Q: How does a nanobody grip a helix crowded with charged side chains that water already solvates well? That is the problem posed by this site on ribosome hibernation promoting factor from Gammaproteobacteria.

The target sequence is: MEFQITGQNIKITEALRHTVEEKCSKFEQYFDHINGIHVILKVQKFNQIAEATAKVNGAELHASAQEDDMYAAIDAMVEKMARQLTKYKEKLKQH

The starting nanobody is: QVQLVESGGGLVQAGDSLRLSCAASGRTLSIIYMAWFRQAPGKEREFVAAIIRISGTTYYADSVRGRFTISKDNAKNTVNLRMNSLKSEDTAIYYCAALTRPVGPYYYRPDLYDYWGQGTQVTVSS

Predicted starting complex, target first:
């Protein structure tokens, strides 16, 4: 699995990197065989935005969250991605 | 839940290289960190190196930085420690360990690791 973190108008500190890596480790508990995860952390004016793309066989799943605190944005994005992975897993079980 | 098995230890001369492997089985997707610790006779276990499973980010103790390399093999659920320029001070039992919960910057603390291998002896003679 490929894993990347990119910052746009923000420095990716060791603390942010640790947080993203530890929290995104859970994605494989919701969906087996993730090919890659790319997280983008952005600052736009006063908005803190966390985005993730999960590449799986047959799809790319996207989640994004905006908060006034980057750690809150990361948490919200992770919850949204968990829902997207779960939803896609259930879709694949349908015949 | 997670089982760890080390291999690759042995007797070598100072200046030699050696490669340790740690095979993980069981709930391997729960692993956040894989790490190597070592314990010399009469000493406490000390941190050697760690790798984050998902990203491959690595960390090293100052005493081994530049000489040891931790790496992962995603296909085999294994973590390797390549040890170059070995010194007599590197003589120890090397333990593989796995950490399954967030610990932030404290990945170097052995008391936080949930799972341990049985250890493999590395002996470096002059």
């Amino acid at each position: 699995m490929e894993f990347q973190i990119t910052g746009q108008n923000i420095k990716i500190t060791e603390a942010l990197r640790h947080t993203v890596e530890e929290k995104c480790s859970k994605f494989e508990q919701y969906f087996d065989h993730i090919n890659g995860i790319h997280v983008i952390l952005k600052v736009q004016k006063f908005n803190q935005i966390a985005e993730a793309t999960a590449k799986v066989n047959g799809a790319e799943l996207h989640a994004s969250a905006q908060e006034d605190d980057m750690y809150a944005a990361i948490d919200a994005m992770v919850e949204k991605m968990a829902r997207q992975l779960t939803k896609y897993k259930e879709k694949l079980k349908q015949h | 839940q997670v089982q760890l098995v080390e291999s690759g230890g042995g007797l070598v001369q100072a200046g030699d290289s050696l490669r340790l492997s740690c095979a993980a089985s069981g709930r391997t997707l729960s692993i956040i960190y894989m790490a190597w610790f070592r314990q010399a006779p009469g000493k406490e276990r000390e941190f050697v190196a760690a790798i984050i499973r998902i990203s491959g980010t690595t960390y090293y103790a100052d005493s081994v930085r530049g000489r040891f390399t931790i790496s992962k093999d995603n296909a085999k659920n294994t973590v390797n420690l390549r040890m170059n320029s070995l010194k007599s001070e590197d003589t120890a039992i090397y333990y593989c360990a796995a950490l399954t919960r967030p610990v932030g910057p404290y990945y170097y603390r052995p008391d936080l690791y949930d799972y341990w291998g049985q250890g493999t002896q590395v002996t470096v003679s002059s």

A: Its three binding loops, the CDRs, begin with a mix of polar bonds and packing around target His18, Glu21 and Glu22. All structures and binding effects here are computed, not measured. Numbering is sequential along each chain, not by an antibody scheme. Each candidate makes swaps in the best binder so far, the template.

Q: Should L29P/R53Y/I54L be considered a downgrade from the start?

A: Yes, a predicted downgrade. In the template, binder Arg53 forms a salt bridge with target Glu28, and binder Ile54 nestles against target Met1, Phe3 and Cys24. The candidate has no reliable pose, so the cause is unclear.

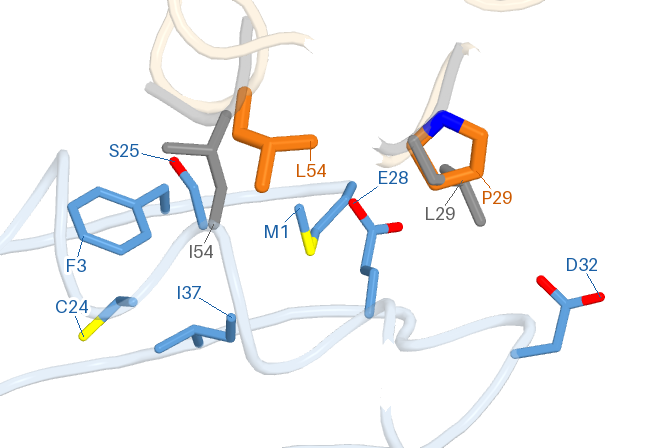
I54L and L29P are overlaid on the template pose near target Phe3, Cys24 and Asp32, with old side chains gray, new ones orange and target residues blue. Throughout, dashed lines are the polar contacts of just the one model drawn; the text follows the consensus of the predictions, so the two can differ.

Q: Does L29R/R53Q/Y59V raise binding?

A: It does in the prediction, and becomes the template. In CDR1, Leu29 only grazes the target, whereas Arg29 forms a salt bridge with target Asp32 and hydrogen-bonds to its backbone. That plausibly outweighs losing the bridge from binder Arg53 to target Glu28 and the hydrogen bond from binder Tyr59 to target His18.

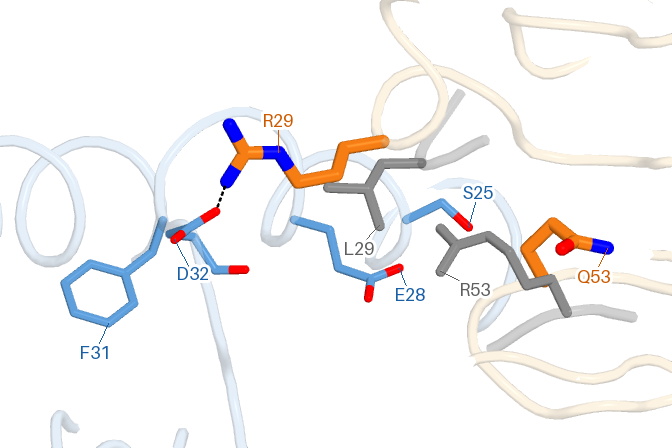
L29R and R53Q appear beside target Glu28 and Asp32.

Q: Does S55A/V59W bind more tightly than the template?

A: Yes, it is predicted to, and both CDR2 swaps carry forward. Binder Trp59 lays a broad ring against target His18, which valine scarcely reaches. Binder Ala55 gives up a hydrogen bond to target Glu21 but still rests against it and target Phe3. Either swap could supply the gain.

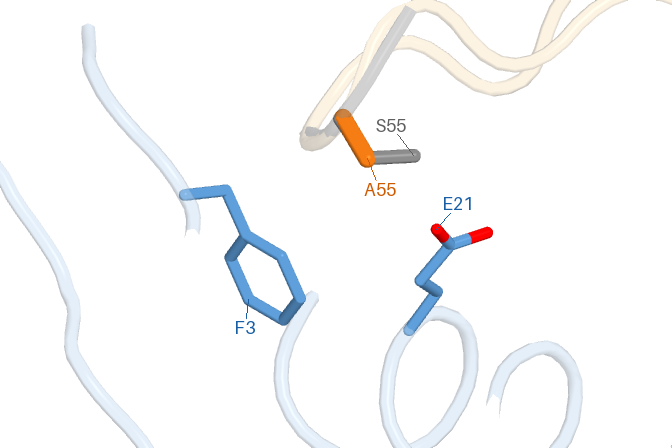
S55A appears beside target Phe3 and Glu21.

Q: Is binding diminished with R29S/I52F/T57S?

A: Yes, sharply diminished in the prediction. Serine cannot keep the salt bridge to target Asp32, and phenylalanine may crowd the spot where binder Ile52 meets target Glu21 and Glu22. The candidate's own contacts are uncertain.

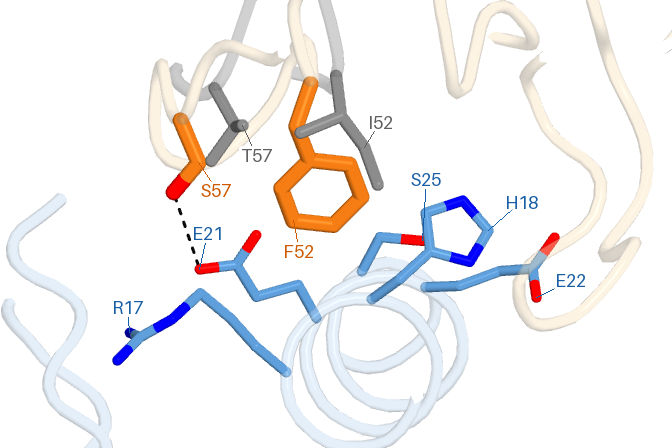
I52F and T57S appear near target Arg17, Glu21 and Glu22.

Q: Is R29S/I52F/A55S/Y108P a downgrade?

A: Yes, a large predicted downgrade, without a dependable pose. It shares R29S/I52F with the previous candidate, casting suspicion on that pair. Binder Tyr108 has no lasting target contact, though proline there could distort CDR3.

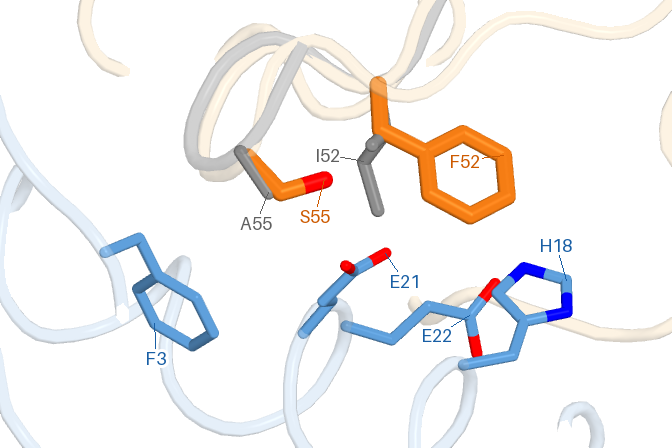
A55S and I52F are overlaid near target Phe3, Glu21 and Glu22.

Q: Say whether V103H/P105Y raises binding.

A: It doesn't; predicted binding falls steeply. Binder Val103 hydrogen-bonds to target Glu22 through its backbone, while binder Pro105 skims target His18. Larger rings may reshape this stretch of CDR3, but no trustworthy pose shows it.

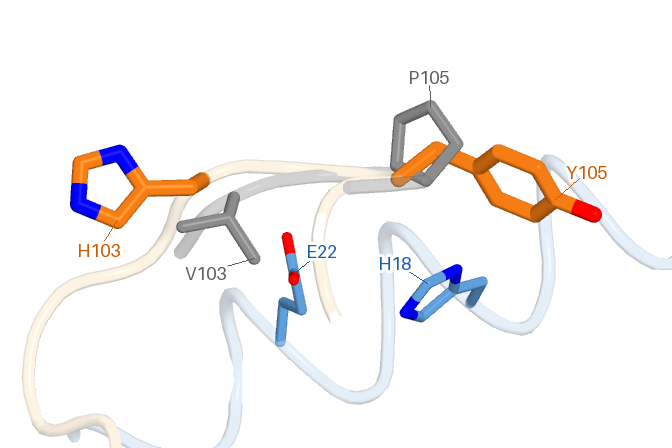
V103H and P105Y are overlaid near target His18 and Glu22.

Q: Does Y33L/I54K bind more tightly?

A: No; modelled binding is much weaker, and the placement is unresolved. Leucine lacks the hydroxyl that lets binder Tyr33 bond to target His18 and Glu22. Lysine would also bring charge into the greasy patch around target Phe3 and Ile37.

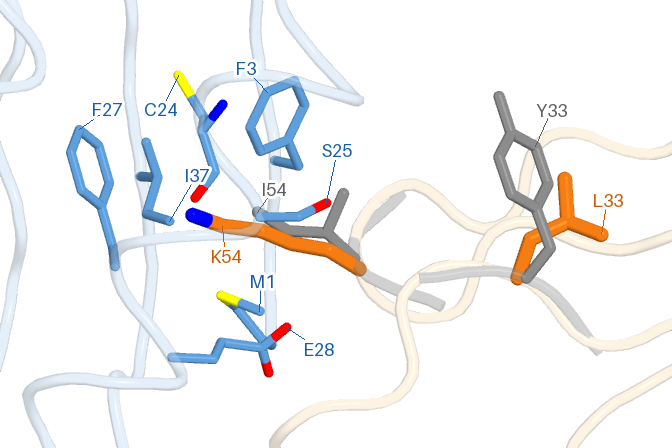
I54K and Y33L are overlaid with target Phe3, Cys24 and Ile37.

Q: Is binding diminished with Y33I/I52Y?

A: Yes, it is expected to be greatly diminished. The binder again loses the Tyr33 hydroxyl and again has a ring in place of Ile52. Either could hurt near target Glu22, but the new geometry is uncertain.

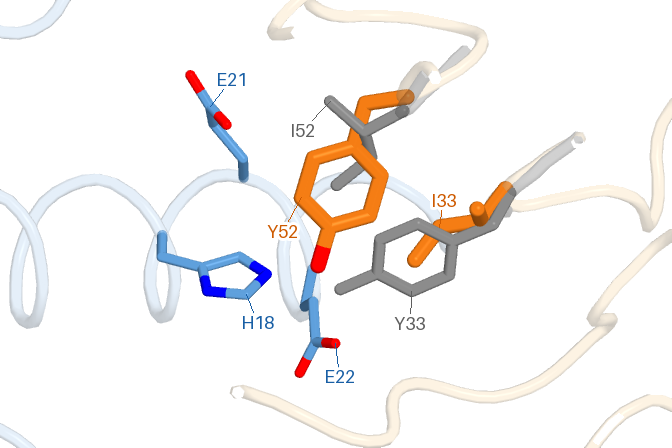
I52Y and Y33I are overlaid near target His18, Glu21 and Glu22.

Q: Should M34T/T58P/P102M/V103T count as a downgrade?

A: No, a predicted upgrade, and the new template. In CDR3, Met102 keeps proline's contact with target Glu22 and extends to target Lys23, whose hydrocarbon stem suits a flexible nonpolar partner. Binder Thr103 preserves the backbone bond to target Glu22. Binder positions 34 and 58 make no stable contact before or after, though indirect effects remain possible.

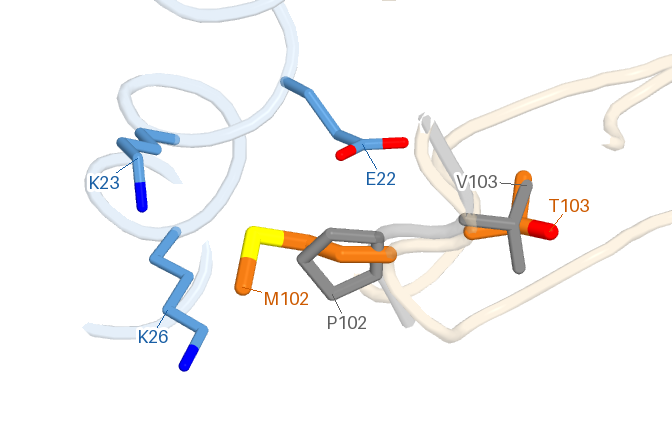
P102M and V103T appear beside target Glu22, Lys23 and Lys26.

Q: Does S30A/Q53W/T57R raise binding?

A: It does, by prediction, and all three swaps are kept. Where binder Thr57 hydrogen-bonds to target Glu21, Arg57 forms salt bridges with target Glu14 and Glu21 and lies along target Arg17. This charge pairing is the likeliest reason, since binder position 30 still only brushes target Gln29 and binder position 53 still lacks a consistent partner.

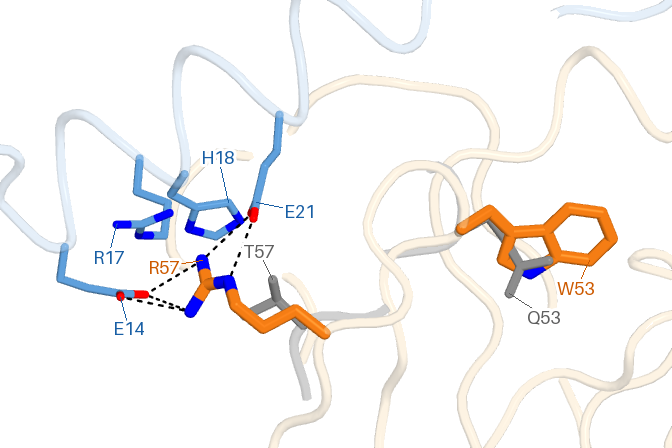
T57R and Q53W appear with target Glu14, Arg17 and Glu21.

Q: Does Y33R/R57K/T103N bind more tightly than this template?

A: No; computed binding is far weaker, with no settled pose. Lysine keeps the charge at binder position 57 but lacks arginine's broad, forked tip for spanning two carboxylates. Binder Tyr33 and Thr103 change too, so lysine alone cannot be blamed.

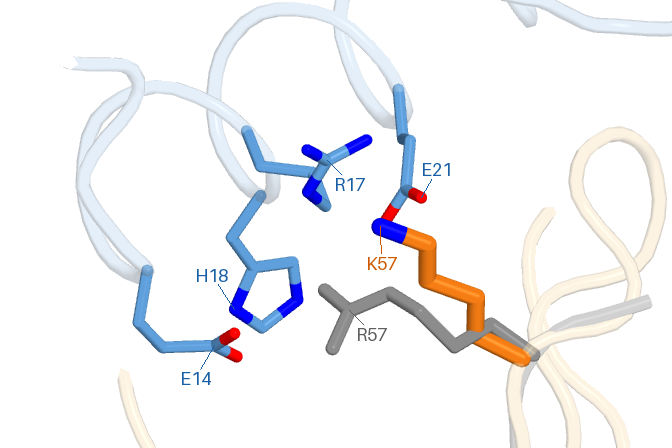
R57K is overlaid near target Glu14 and Glu21.

Q: Is binding diminished with A30S/R57S/W59Y/M102P?

A: Yes, the predicted loss is large. Binder Ser57 offers a hydrogen bond to target Glu21 in place of the salt bridges. Binder Tyr59 hardly reaches target His18, binder Pro102 gives up target Lys23, and the binder's unchanged Ile54 loses target Ile37. These losses probably add up.

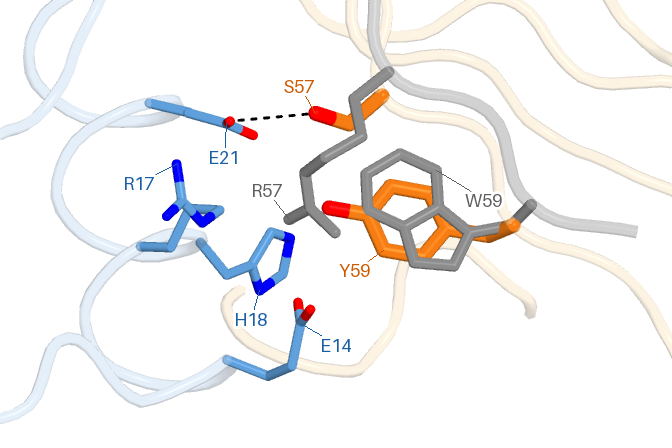
R57S and W59Y appear beside target Glu14, His18 and Glu21.

Q: Would R57L/M102D be a downgrade?

A: Yes, a severe one in the prediction. Leucine cannot pair with target Glu14 and Glu21, and aspartate would put negative charge beside target Glu22. Both explanations are inferred from the template, as the candidate cannot be placed reliably.

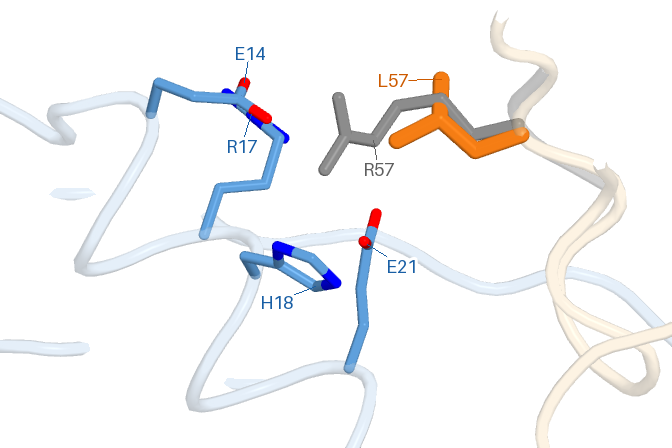
R57L is overlaid near target Glu14, Arg17 and Glu21.

Q: Say whether R29S/R57S raises binding.

A: It doesn't; it lowers predicted binding. The salt bridges of both arginines vanish, leaving binder Ser29 grazing target Gln29 and binder Ser57 hydrogen-bonded to target Glu21. Binder Gly104 also loses its backbone bond to target His18. Still, the drop is smaller than for A30S/R57S/W59Y/M102P, suggesting that R57S does not explain all of that candidate's loss.

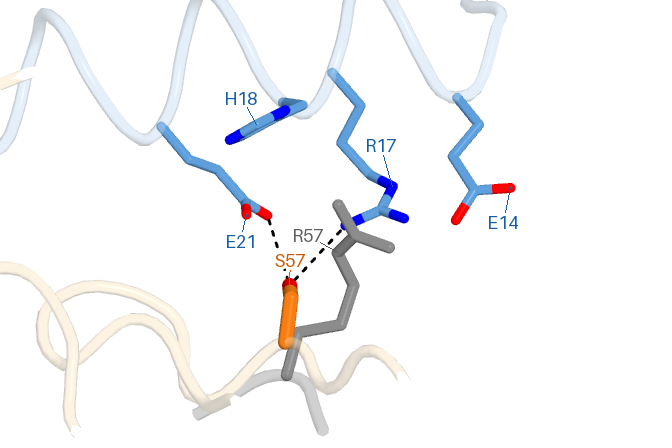
R57S appears beside target Glu14 and Glu21.

Q: Does R29L/R57T/T103P bind more tightly?

A: No; it is predicted to bind far more weakly, in no clear orientation. Both arginines revert to their starting residues. Proline also lacks the backbone NH that binder position 103 probably donates to target Glu22.

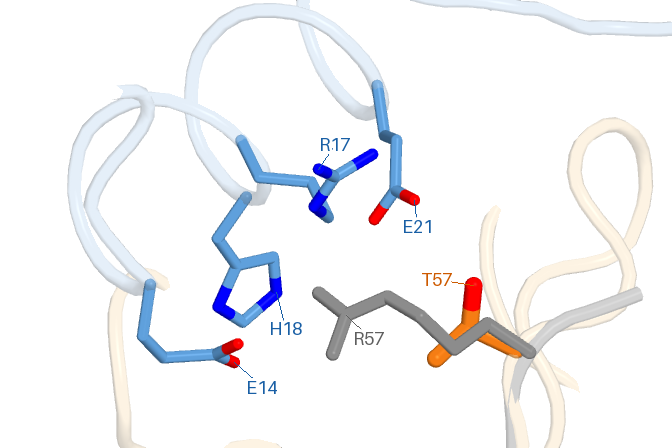
R57T is overlaid near target Arg17 and Glu21.

Q: Is binding diminished with A30S/R57W/Y107V?

A: Yes, heavily, according to the model. Tryptophan offers no charge to target Glu14 and Glu21, and valine removes the ring that binder Tyr107 rests on target His18. The replacements' contacts cannot be read with confidence.

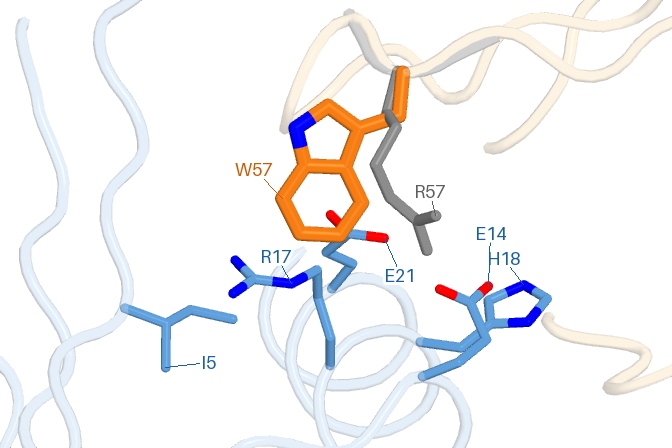
R57W is overlaid near target Glu14, Arg17 and Glu21.

Q: Is Y33F/I54D/W59L/G104Y a downgrade?

A: Yes, a major predicted downgrade. It removes the binder's Tyr33 hydroxyl, aims a charge at the patch around target Phe3, and shrinks a side chain covering target His18. It also adds bulk at binder Gly104, whose backbone bonds to target His18 and Glu22. With no credible pose, none can be singled out.

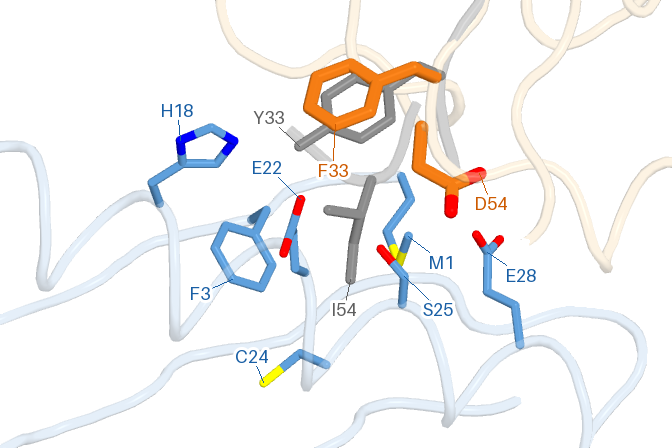
I54D and Y33F are overlaid near target Phe3, His18 and Glu22.

Q: Which design comes out best?

A: The template established by S30A/Q53W/T57R, which has a confidently modelled interface and is predicted to bind far better than the start. Altogether it carries L29R/S30A/M34T/R53W/S55A/T57R/T58P/Y59W/P102M/V103T.

Its sequence is: QVQLVESGGGLVQAGDSLRLSCAASGRTRAIIYTAWFRQAPGKEREFVAAIIWIAGRPWYADSVRGRFTISKDNAKNTVNLRMNSLKSEDTAIYYCAALTRMTGPYYYRPDLYDYWGQGTQVTVSS

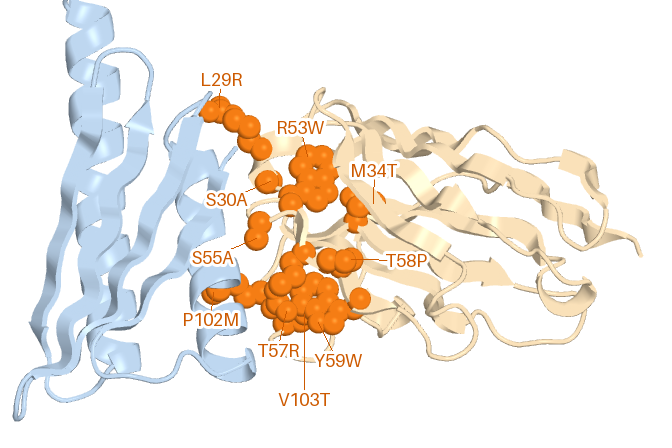
The whole final complex shows the target in pale blue, the binder in pale orange and side chains that differ from the start as orange spheres.

Q: What does this target want from a binder?

A: The predictions favor long, positive side chains at both ends of the site: binder Arg29 for target Asp32, and binder Arg57 for target Glu14 and Glu21. Between them, they favor nonpolar packing, with binder Ile54 and Ala55 against target Phe3, binder Ile52 against target Glu21 and Glu22, and binder Met102 reaching target Lys23. The binder's Trp59 and Tyr107 rings meet target His18, while its Tyr33 hydroxyl and backbone at 103 and 104 supply hydrogen bonds around target His18 and Glu22.

They disfavor candidates that charge binder position 54, put a ring at 52, replace Tyr33 or Arg57, make 102 acidic, or risk distorting the CDR3 backbone. Because every candidate combines swaps, each of these preferences remains an inference.